# An antibody Fv against a Micrococcus luteus DUF6941 family protein

Target, a DUF6941 family protein from Micrococcus luteus: MENSSPQEPVLDYAFLAEYARVEGNSLTAVGASFTLLEVPSLPLSTTIYVAGRFRAPEHGDPFAVTVTAGKADDEAAISMSATFDPKTAMHPYRDRVGITFAVGLPVQLATTGLKQISILIDDQPARDLYFEVMGPDAAAE

Starting Fv, with heavy (HC) and light (LC) chains each numbered sequentially: VH: EVHLLESGGNLVQPGGSLRLSCAASGFTFSDSFMSWVRQAPGKGLEWVSGVSTGDKFKDYADAVKGRFTITRDNSKNTLYLQMNSLRAEDTAIYYCAKGEGTFQSLEGMSWGQGTLVTVSS VL: DIQMTQSPSSLSASVGDRVTITCQASQDVYGGLAWYQQKPGKAPELRIYDADRLETGVPSRFSGSGSGTDFTFTISSLQPEDIATYYCQQLRQIPYTFGPGTKVDIK

Folding the sequences together gives this model.
């Protein structure tokens, strides 16, 4: 599938973390790639990080990224967006530029169960990430 | 250069209402997490409320929940705080604050100069 | 809520002295901590973000360190223009609470 979309930005990888930040051209992450969040009580307001790397054509057009949380049985999704410009990111990665990112999402967890975080590039789905919330379910009633 | 200008602070009686505005320029407003922070006379800083870039995720400090409503109008680059059922303890300078960070993450805040709200009989 | 404390509540030092302020969080905030300077009658100004990163245009005499629950703000050589109250703020969890502040004066 190497040449199917050479001119479009793509998500190289992404993961959930308890904390993440970009340092130069790399990531520092704590509790990276978690799929389970044990909580002492609900509801809980906290920050969940999404971290990873985009690949974009060298000198390509700016692109928009949206990260959405709260998909599972919530009536409204939390949405955060940014515009990335490959022309200002000089991190070479196999004939393209790599754009390392880390975003802290403020979330409110109301119930236990499966939760979803979605990543979109230019309004097109790029990745869904999932985690399970476990612990006391004081708000589920 | 980031510019935040708050307005709408006034003297009101307990139980009254006010609407604060914050005019923003010098940055892409629609890409920024926005907050209100207050400071009572001679006291420290207290975070009041915040709103995501899409005007969907909103949260409030317990002291104001149910009485204050944060909104934003990205077409006018303006943040609002509707304050109802005001109490004497709401007396403070109210600052508009822009989240700082590489991807809308809150790594810190840039501040306007504030607007004074006085709640007194 | 995450409770934030600061020490000392106030201090006086001479020009050129090293000044150290500490901040503690009641639970792990990882690196999600900022330091602000507030001069009398003015809005707060960001000095350190993400625990140890210097905001653009801030003099190099300012620095931050720490992670988790214990954080330190340092002015390596105090200057007259550094008279202010300094606040830490955690940005891990809403409400994004502030420390009570540390007032710094010149002897």
């Amino acid at each position: 599938m190497e040449n199917s979309s050479p001119q479009e930005p793509v998500l190289d990888y992404a993961f959930l973390a308890e904390y993440a930040r970009v340092e130069g051209n790399s990531l520092t992450a704590v509790g990276a790639s978690f799929t389970l969040l044990e909580v002492p009580s609900l509801p809980l307001s906290t920050t969940i990080y999404v971290a990873g790397r985009f690949r974009a054509p060298e000198h390509g057009d700016p692109f928009a990224v949206t990260v959405t949380a709260g998909k599972a049985d919530d009536e409204a999704a939390i949405s955060m967006s940014a515009t990335f410009d490959p022309k200002t990111a000089m991190h070479p990665y196999r004939d393209r530029v790599g754009i390392t990112f880390a975003v802290g999402l403020p979330v409110q967890l109301a119930t236990t169960g499966l939760k979803q975080i979605s990543i979109l590039i230019d309004d097109q789905p790029a990745r869904d990430l999932y985690f399970e919330v476990m612990g006391p379910d004081a708000a589920a009633e | 250069e980031v510019h935040l200008l708050e307005s709408g602070g006034n003297l009101v009686q307990p139980g009254g209402s006010l609407r604060l505005s914050c005019a923003a320029s010098g940055f892409t407003f629609s890409d920024s997490f926005m907050s209100w922070v207050r400071q009572a006379p001679g006291k420290g800083l207290e975070w009041v409320s915040g709103v995501s870039t899409g005007d969907k995720f909103k949260d409030y400090a317990d002291a104001v929940k149910g009485r204050f409503t944060i909104t934003r109008d990205n077409s006018k680059n303006t943040l609002y705080l509707q304050m109802n059922s005001l109490r004497a303890e709401d007396t403070a300078i109210y600052y508009c604050a822009k989240g700082e960070g590489t991807f809308q993450s809150l790594e810190g805040m840039s501040w306007g100069q504030g607007t004074l709200v006085t709640v007194s009989s | 809520d995450i409770q934030m404390t600061q020490s000392p509540s106030s201090l006086s030092a001479s020009v050129g002295d090293r000044v150290t302020i500490t901040c503690q969080a009641s639970q792990d905030v990882y690196g999600g901590l900022a330091w602000y300077q507030q001069k009398p009658g003015k809005a707060p100004e960001l000095r350190i973000y993400d625990a140890d990163r210097l905001e653009t245009g801030v003099p190099s005499r300012f620095s931050g360190s720490g992670s988790g629950t214990d954080f330190t703000f340092t002015i390596s050589s105090l200057q007259p223009e550094d008279i202010a109250t300094y606040y830490c703020q955690q940005l891990r969890q809403i409400p994004y609470t502030f420390g009570p502040g540390t007032k710094v004066d010149i002897k």

All structures and binding outcomes here were predicted by computer, not measured.

## Round 1

The HC F57→V/HC Q104→F/LC R53→D variant was predicted to be strongly affinity-reducing. HC F57 had packed against target I78, P106 and V107, and LC R53 had hydrogen-bonded to the target V22 backbone, while HC Q104 only grazed target M80. The variant had no reliable pose, leaving the cause unresolved and the starting Fv as the working design.

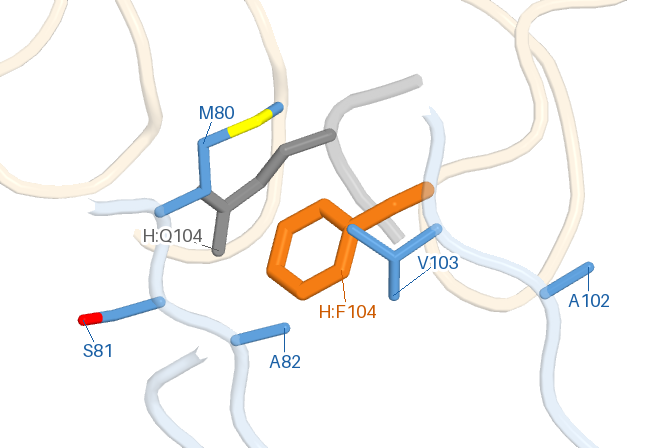
HC Q104→F near target M80, S81, A82, A102 and V103, with the old side chain gray, the new one orange and target residues blue. Dashes in these pictures mark polar contacts in a single prediction; the text goes by what most predictions agree on, which may be fewer bonds.

## Round 2

The computed outcome for HC G54→Q/HC F103→V was a large loss against the working design. HC G54 had scarcely met target S79, but the HC F103 ring lay on a mostly hydrophobic strand surface including target V65, V67, F84, F101 and V103. Valine probably covered too little of it, although the model could not place this variant with confidence.

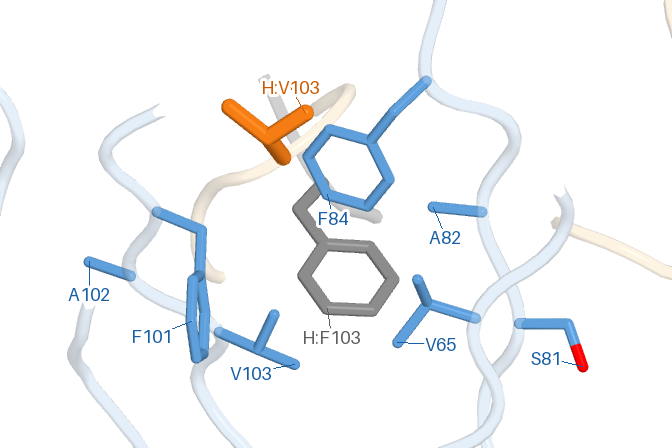
HC F103→V beside target V65, F84, F101 and V103.

## Round 3

Predicted affinity following HC F33→Q/LC R53→Y/LC R92→K decreased sharply. HC F33 had rested on target P106, LC R53 had packed on target R21, and LC R92 had hydrogen-bonded to the backbone of target E18 and T47. Without a dependable pose, the loss could not be assigned to any one mutation.

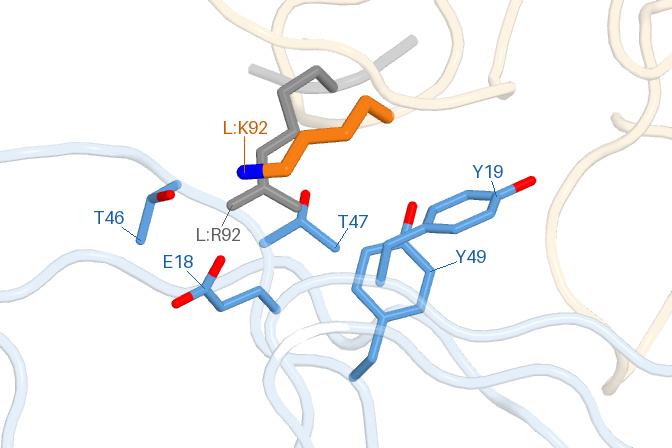
LC R92→K near target E18, Y19, T46, T47 and Y49.

## Round 4

In the model, HC F103→I/HC Q104→H/LC Y30→V greatly reduced binding. The variant gave up both the HC F103 ring and LC Y30, which had hydrogen-bonded to target E18 and packed on target Y19 and V30. Branched aliphatic side chains may have been poor substitutes for these flat rings, but the geometry was too uncertain to tell.

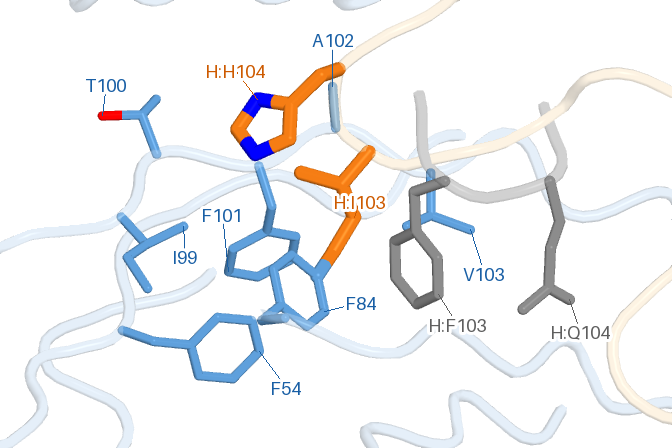
HC F103→I/HC Q104→H near target F84, T100, F101 and V103.

## Round 5

With HC F103→Y/LC R53→G, binding was expected to fall far below that of the working design. No convincing pose emerged. Tyrosine may have brought an unwelcome hydroxyl to the hydrophobic patch, or glycine may have cost the packing of LC R53 on target R21.

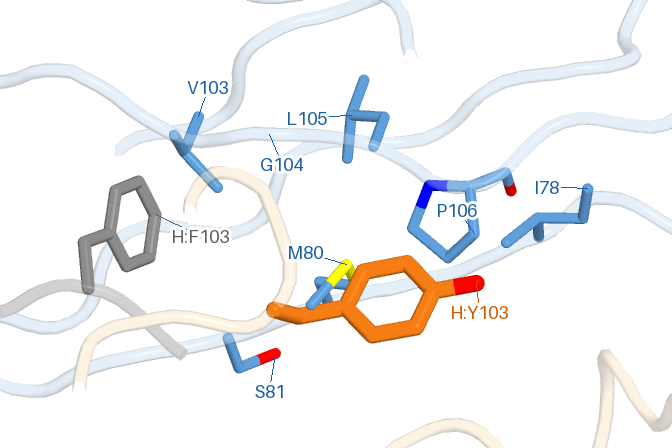
HC F103→Y near target M80, S81, V103 and G104, with the variant laid onto the earlier design's pose.

## Round 6

The HC F57→Q/LC R92→K variant was predicted to be affinity-enhancing and became the working design. HC Q57 still packed on target I78, traded packing on target P106 and V107 for Q108, and hydrogen-bonded to the target P106 backbone. HC K58 and HC D59 also gained hydrogen bonds to target Q108.

LC K92 kept the arginine's backbone bonds and added a salt bridge to target E18, although LC Y30 lost its hydrogen bond to that residue. The richer polar network plausibly explained the gain, and it suggested that the lysine had not by itself caused the loss in round 3.

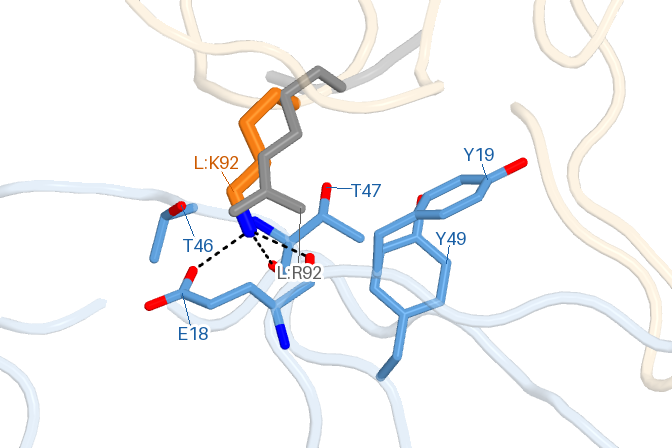
LC R92→K beside target E18, Y19, T46, T47 and Y49.

## Round 7

The modelled outcome for HC T53→E/HC G54→N was a gain, and both mutations were carried forward. In the working design, HC T53 had only brushed target S79, and HC G54 had no lasting contact. HC E53 packed on target I78 and S79 and hydrogen-bonded to the serine's side chain and backbone, while HC N54 bonded to the target A77 backbone. Longer polar side chains seemed to let CDR-H2 reach this junction of loop and strand.

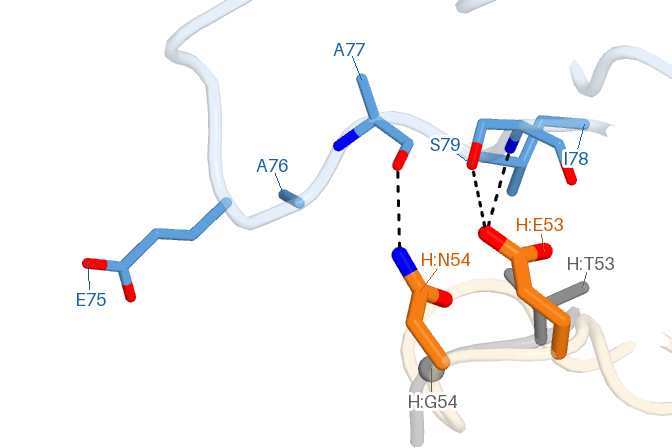
HC T53→E/HC G54→N along target E75, A76, A77, I78 and S79.

## Round 8

Computed affinity following LC D52→E/LC R53→K decreased, so the working design stood. LC E52 preserved the salt bridge to target R21 but brought its negative charge close to target E23. LC K53 kept the bond to the target V22 backbone and escaped the like charge of target R21, yet no longer packed on it. The new repulsion and lost packing may have outweighed that relief.

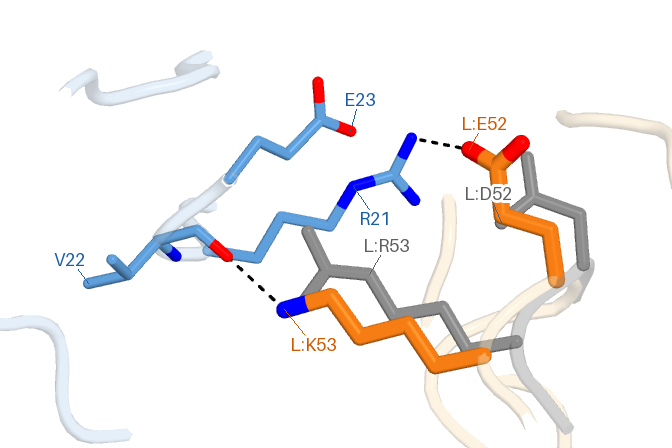
LC D52→E/LC R53→K facing target R21, V22 and E23.

## Round 9

HC G101→D/LC L91→F did not appreciably alter predicted binding and was not adopted. HC D101 packed on target M80, which glycine had only skimmed. LC F91 made the same bond to target T47 as leucine, through its backbone, which may explain why the side chain mattered little.

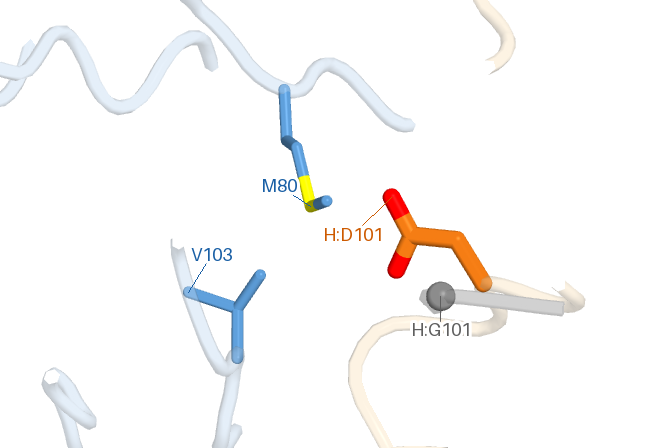
HC G101→D near target M80 and V103.

## Round 10

With HC F33→H/LC R53→T/LC Q93→N, binding was expected to decrease relative to the working design. HC F33 had packed on target I78, M80 and P106, whereas the more polar histidine only grazed the proline. LC T53 lost the bond to target V22 and hardly reached target R21. LC N93 exchanged packing on target L44 for a hydrogen bond to target T46, apparently too little compensation.

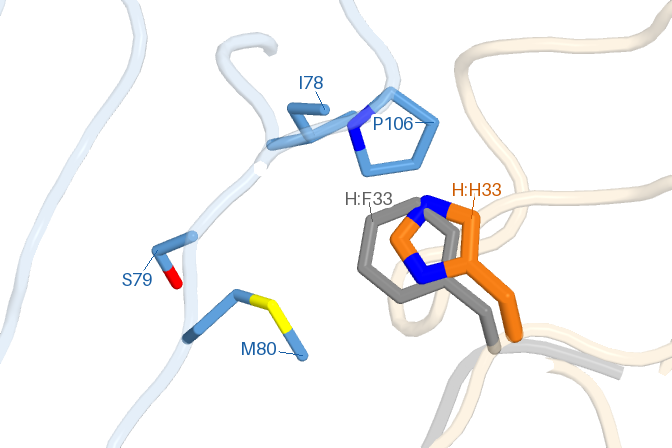
HC F33→H beside target I78, S79, M80 and P106.

## Round 11

The HC E53→N/HC Q104→E variant was predicted to be affinity-reducing and was set aside. The shorter HC N53 lost the glutamate's packing on target I78 and hydrogen bonds to target S79, the likeliest cause. HC position 104 stayed marginal, shifting from slight contact with target F84 and T100 to slight contact with target M80.

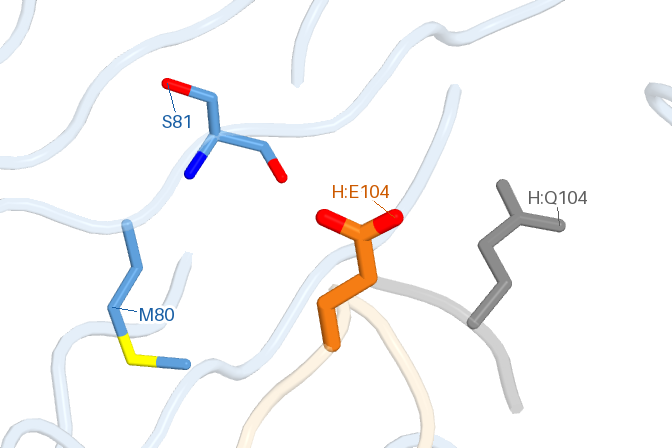
HC Q104→E near target M80 and S81, with the old binder laid onto the new pose.

## Round 12

The computed outcome for HC G99→F/HC L106→V/LC G32→A was a gain, making this the working design. Neither HC position had touched the target consistently. Now HC F99 packed on target M80 and P106, and HC V106 on target Y49. LC A32 settled against target Y19, which glycine had only approached. Together they probably buried more nonpolar surface, though their separate contributions were unknown.

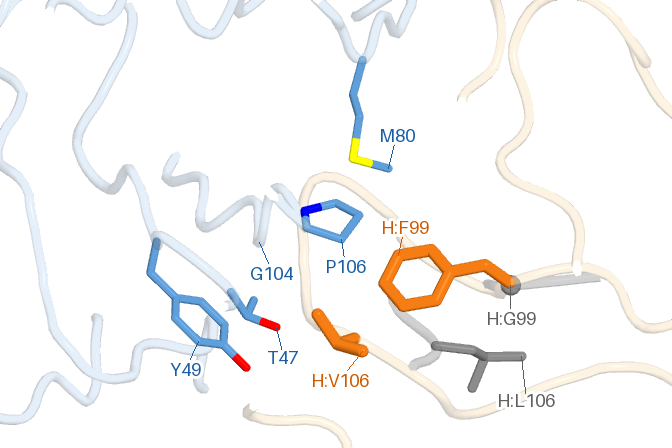
HC L106→V/HC G99→F near target Y49, M80 and P106, with the old binder laid onto the new pose.

## Round 13

Predicted affinity following HC N54→S/HC F103→G/LC L91→F decreased against the working design. HC S54 lost the asparagine's bonds to the backbone of target E75 and A77. HC G103 gave up the ring's broad packing and a backbone bond to target A102, and neighboring HC Q104 lost its backbone bond to target V22. LC F91 still bonded to target T47, so the HC mutations were the more likely cause.

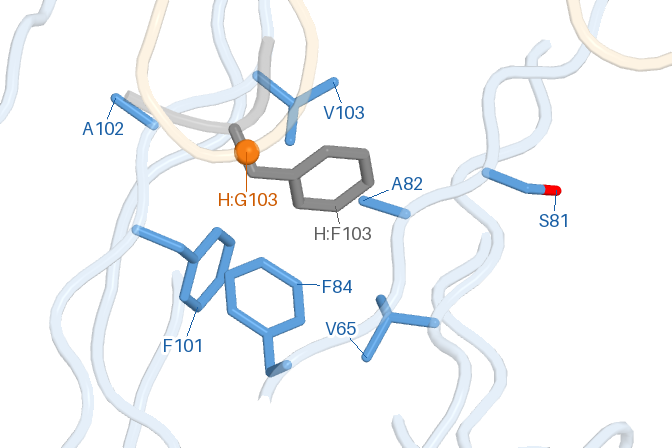
HC F103→G beside target V65, F84, F101, A102 and V103.

## Round 14

In the model, HC F33→Y/HC G101→T left binding essentially unchanged and was not retained. HC Y33 kept the packing on target P106 but not on I78. HC T101 packed on target M80 and bonded to the target G104 backbone, while HC E53 and HC N54 lost some hydrogen bonding. These changes may have cancelled out.

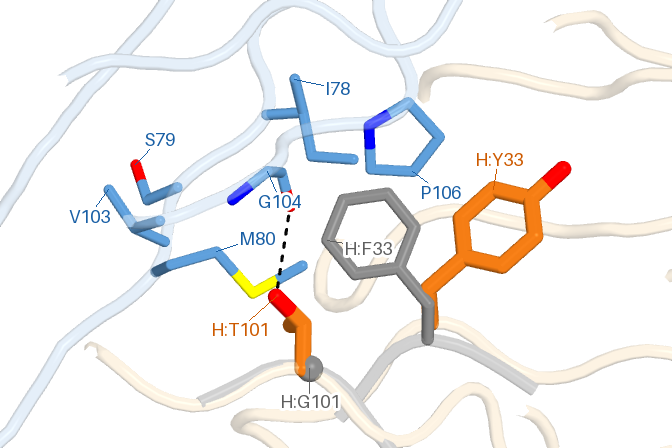
HC F33→Y/HC G101→T near target I78, M80, G104 and P106.

## The final design and the target's preferences

The best design came from round 12 and combined HC T53→E/HC G54→N/HC F57→Q/HC G99→F/HC L106→V/LC G32→A/LC R92→K. Its interface was modelled with confidence, and its predicted binding far exceeded that of the starting Fv.

Final sequence: VH: EVHLLESGGNLVQPGGSLRLSCAASGFTFSDSFMSWVRQAPGKGLEWVSGVSENDKQKDYADAVKGRFTITRDNSKNTLYLQMNSLRAEDTAIYYCAKFEGTFQSVEGMSWGQGTLVTVSS VL: DIQMTQSPSSLSASVGDRVTITCQASQDVYGALAWYQQKPGKAPELRIYDADRLETGVPSRFSGSGSGTDFTFTISSLQPEDIATYYCQQLKQIPYTFGPGTKVDIK

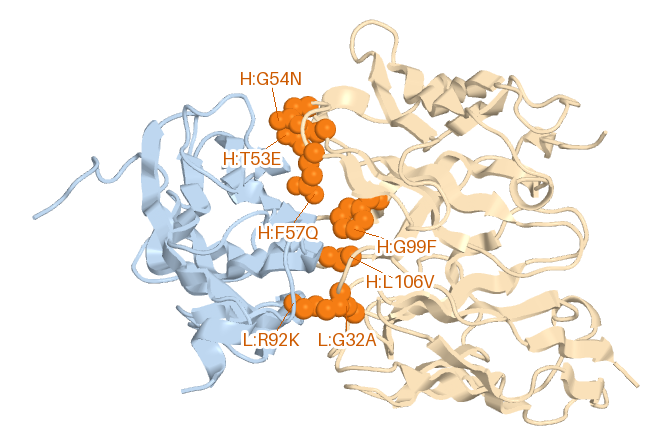
The final complex, with the target pale blue, the binder pale orange and side chains that differ from the start as orange spheres.

Although mutations were always tested in groups, the predictions favored nonpolar cover for the target's strands. This meant phenylalanine at HC 103 over target V65, V67, F84, F101 and V103, phenylalanine or tyrosine at HC 33, and phenylalanine at HC 99 against target M80 and P106. Smaller side chains, HC V106 and LC A32, suited target Y49 and Y19.

Around that core, the predictions favored polar side chains with enough reach: HC E53 and HC N54 along target E75 to S79, HC Q57 at target P106 to Q108, and LC K92 at target E18. They also favored keeping LC D52 and LC R53, which in the final model formed salt bridges with target R21 and E23, respectively.

Every variant that replaced HC F103 or LC R53 was predicted to bind less well. The predictions also weighed against polar replacements for HC F33, shortening HC E53 or HC N54, and bringing negative charge close to target E23.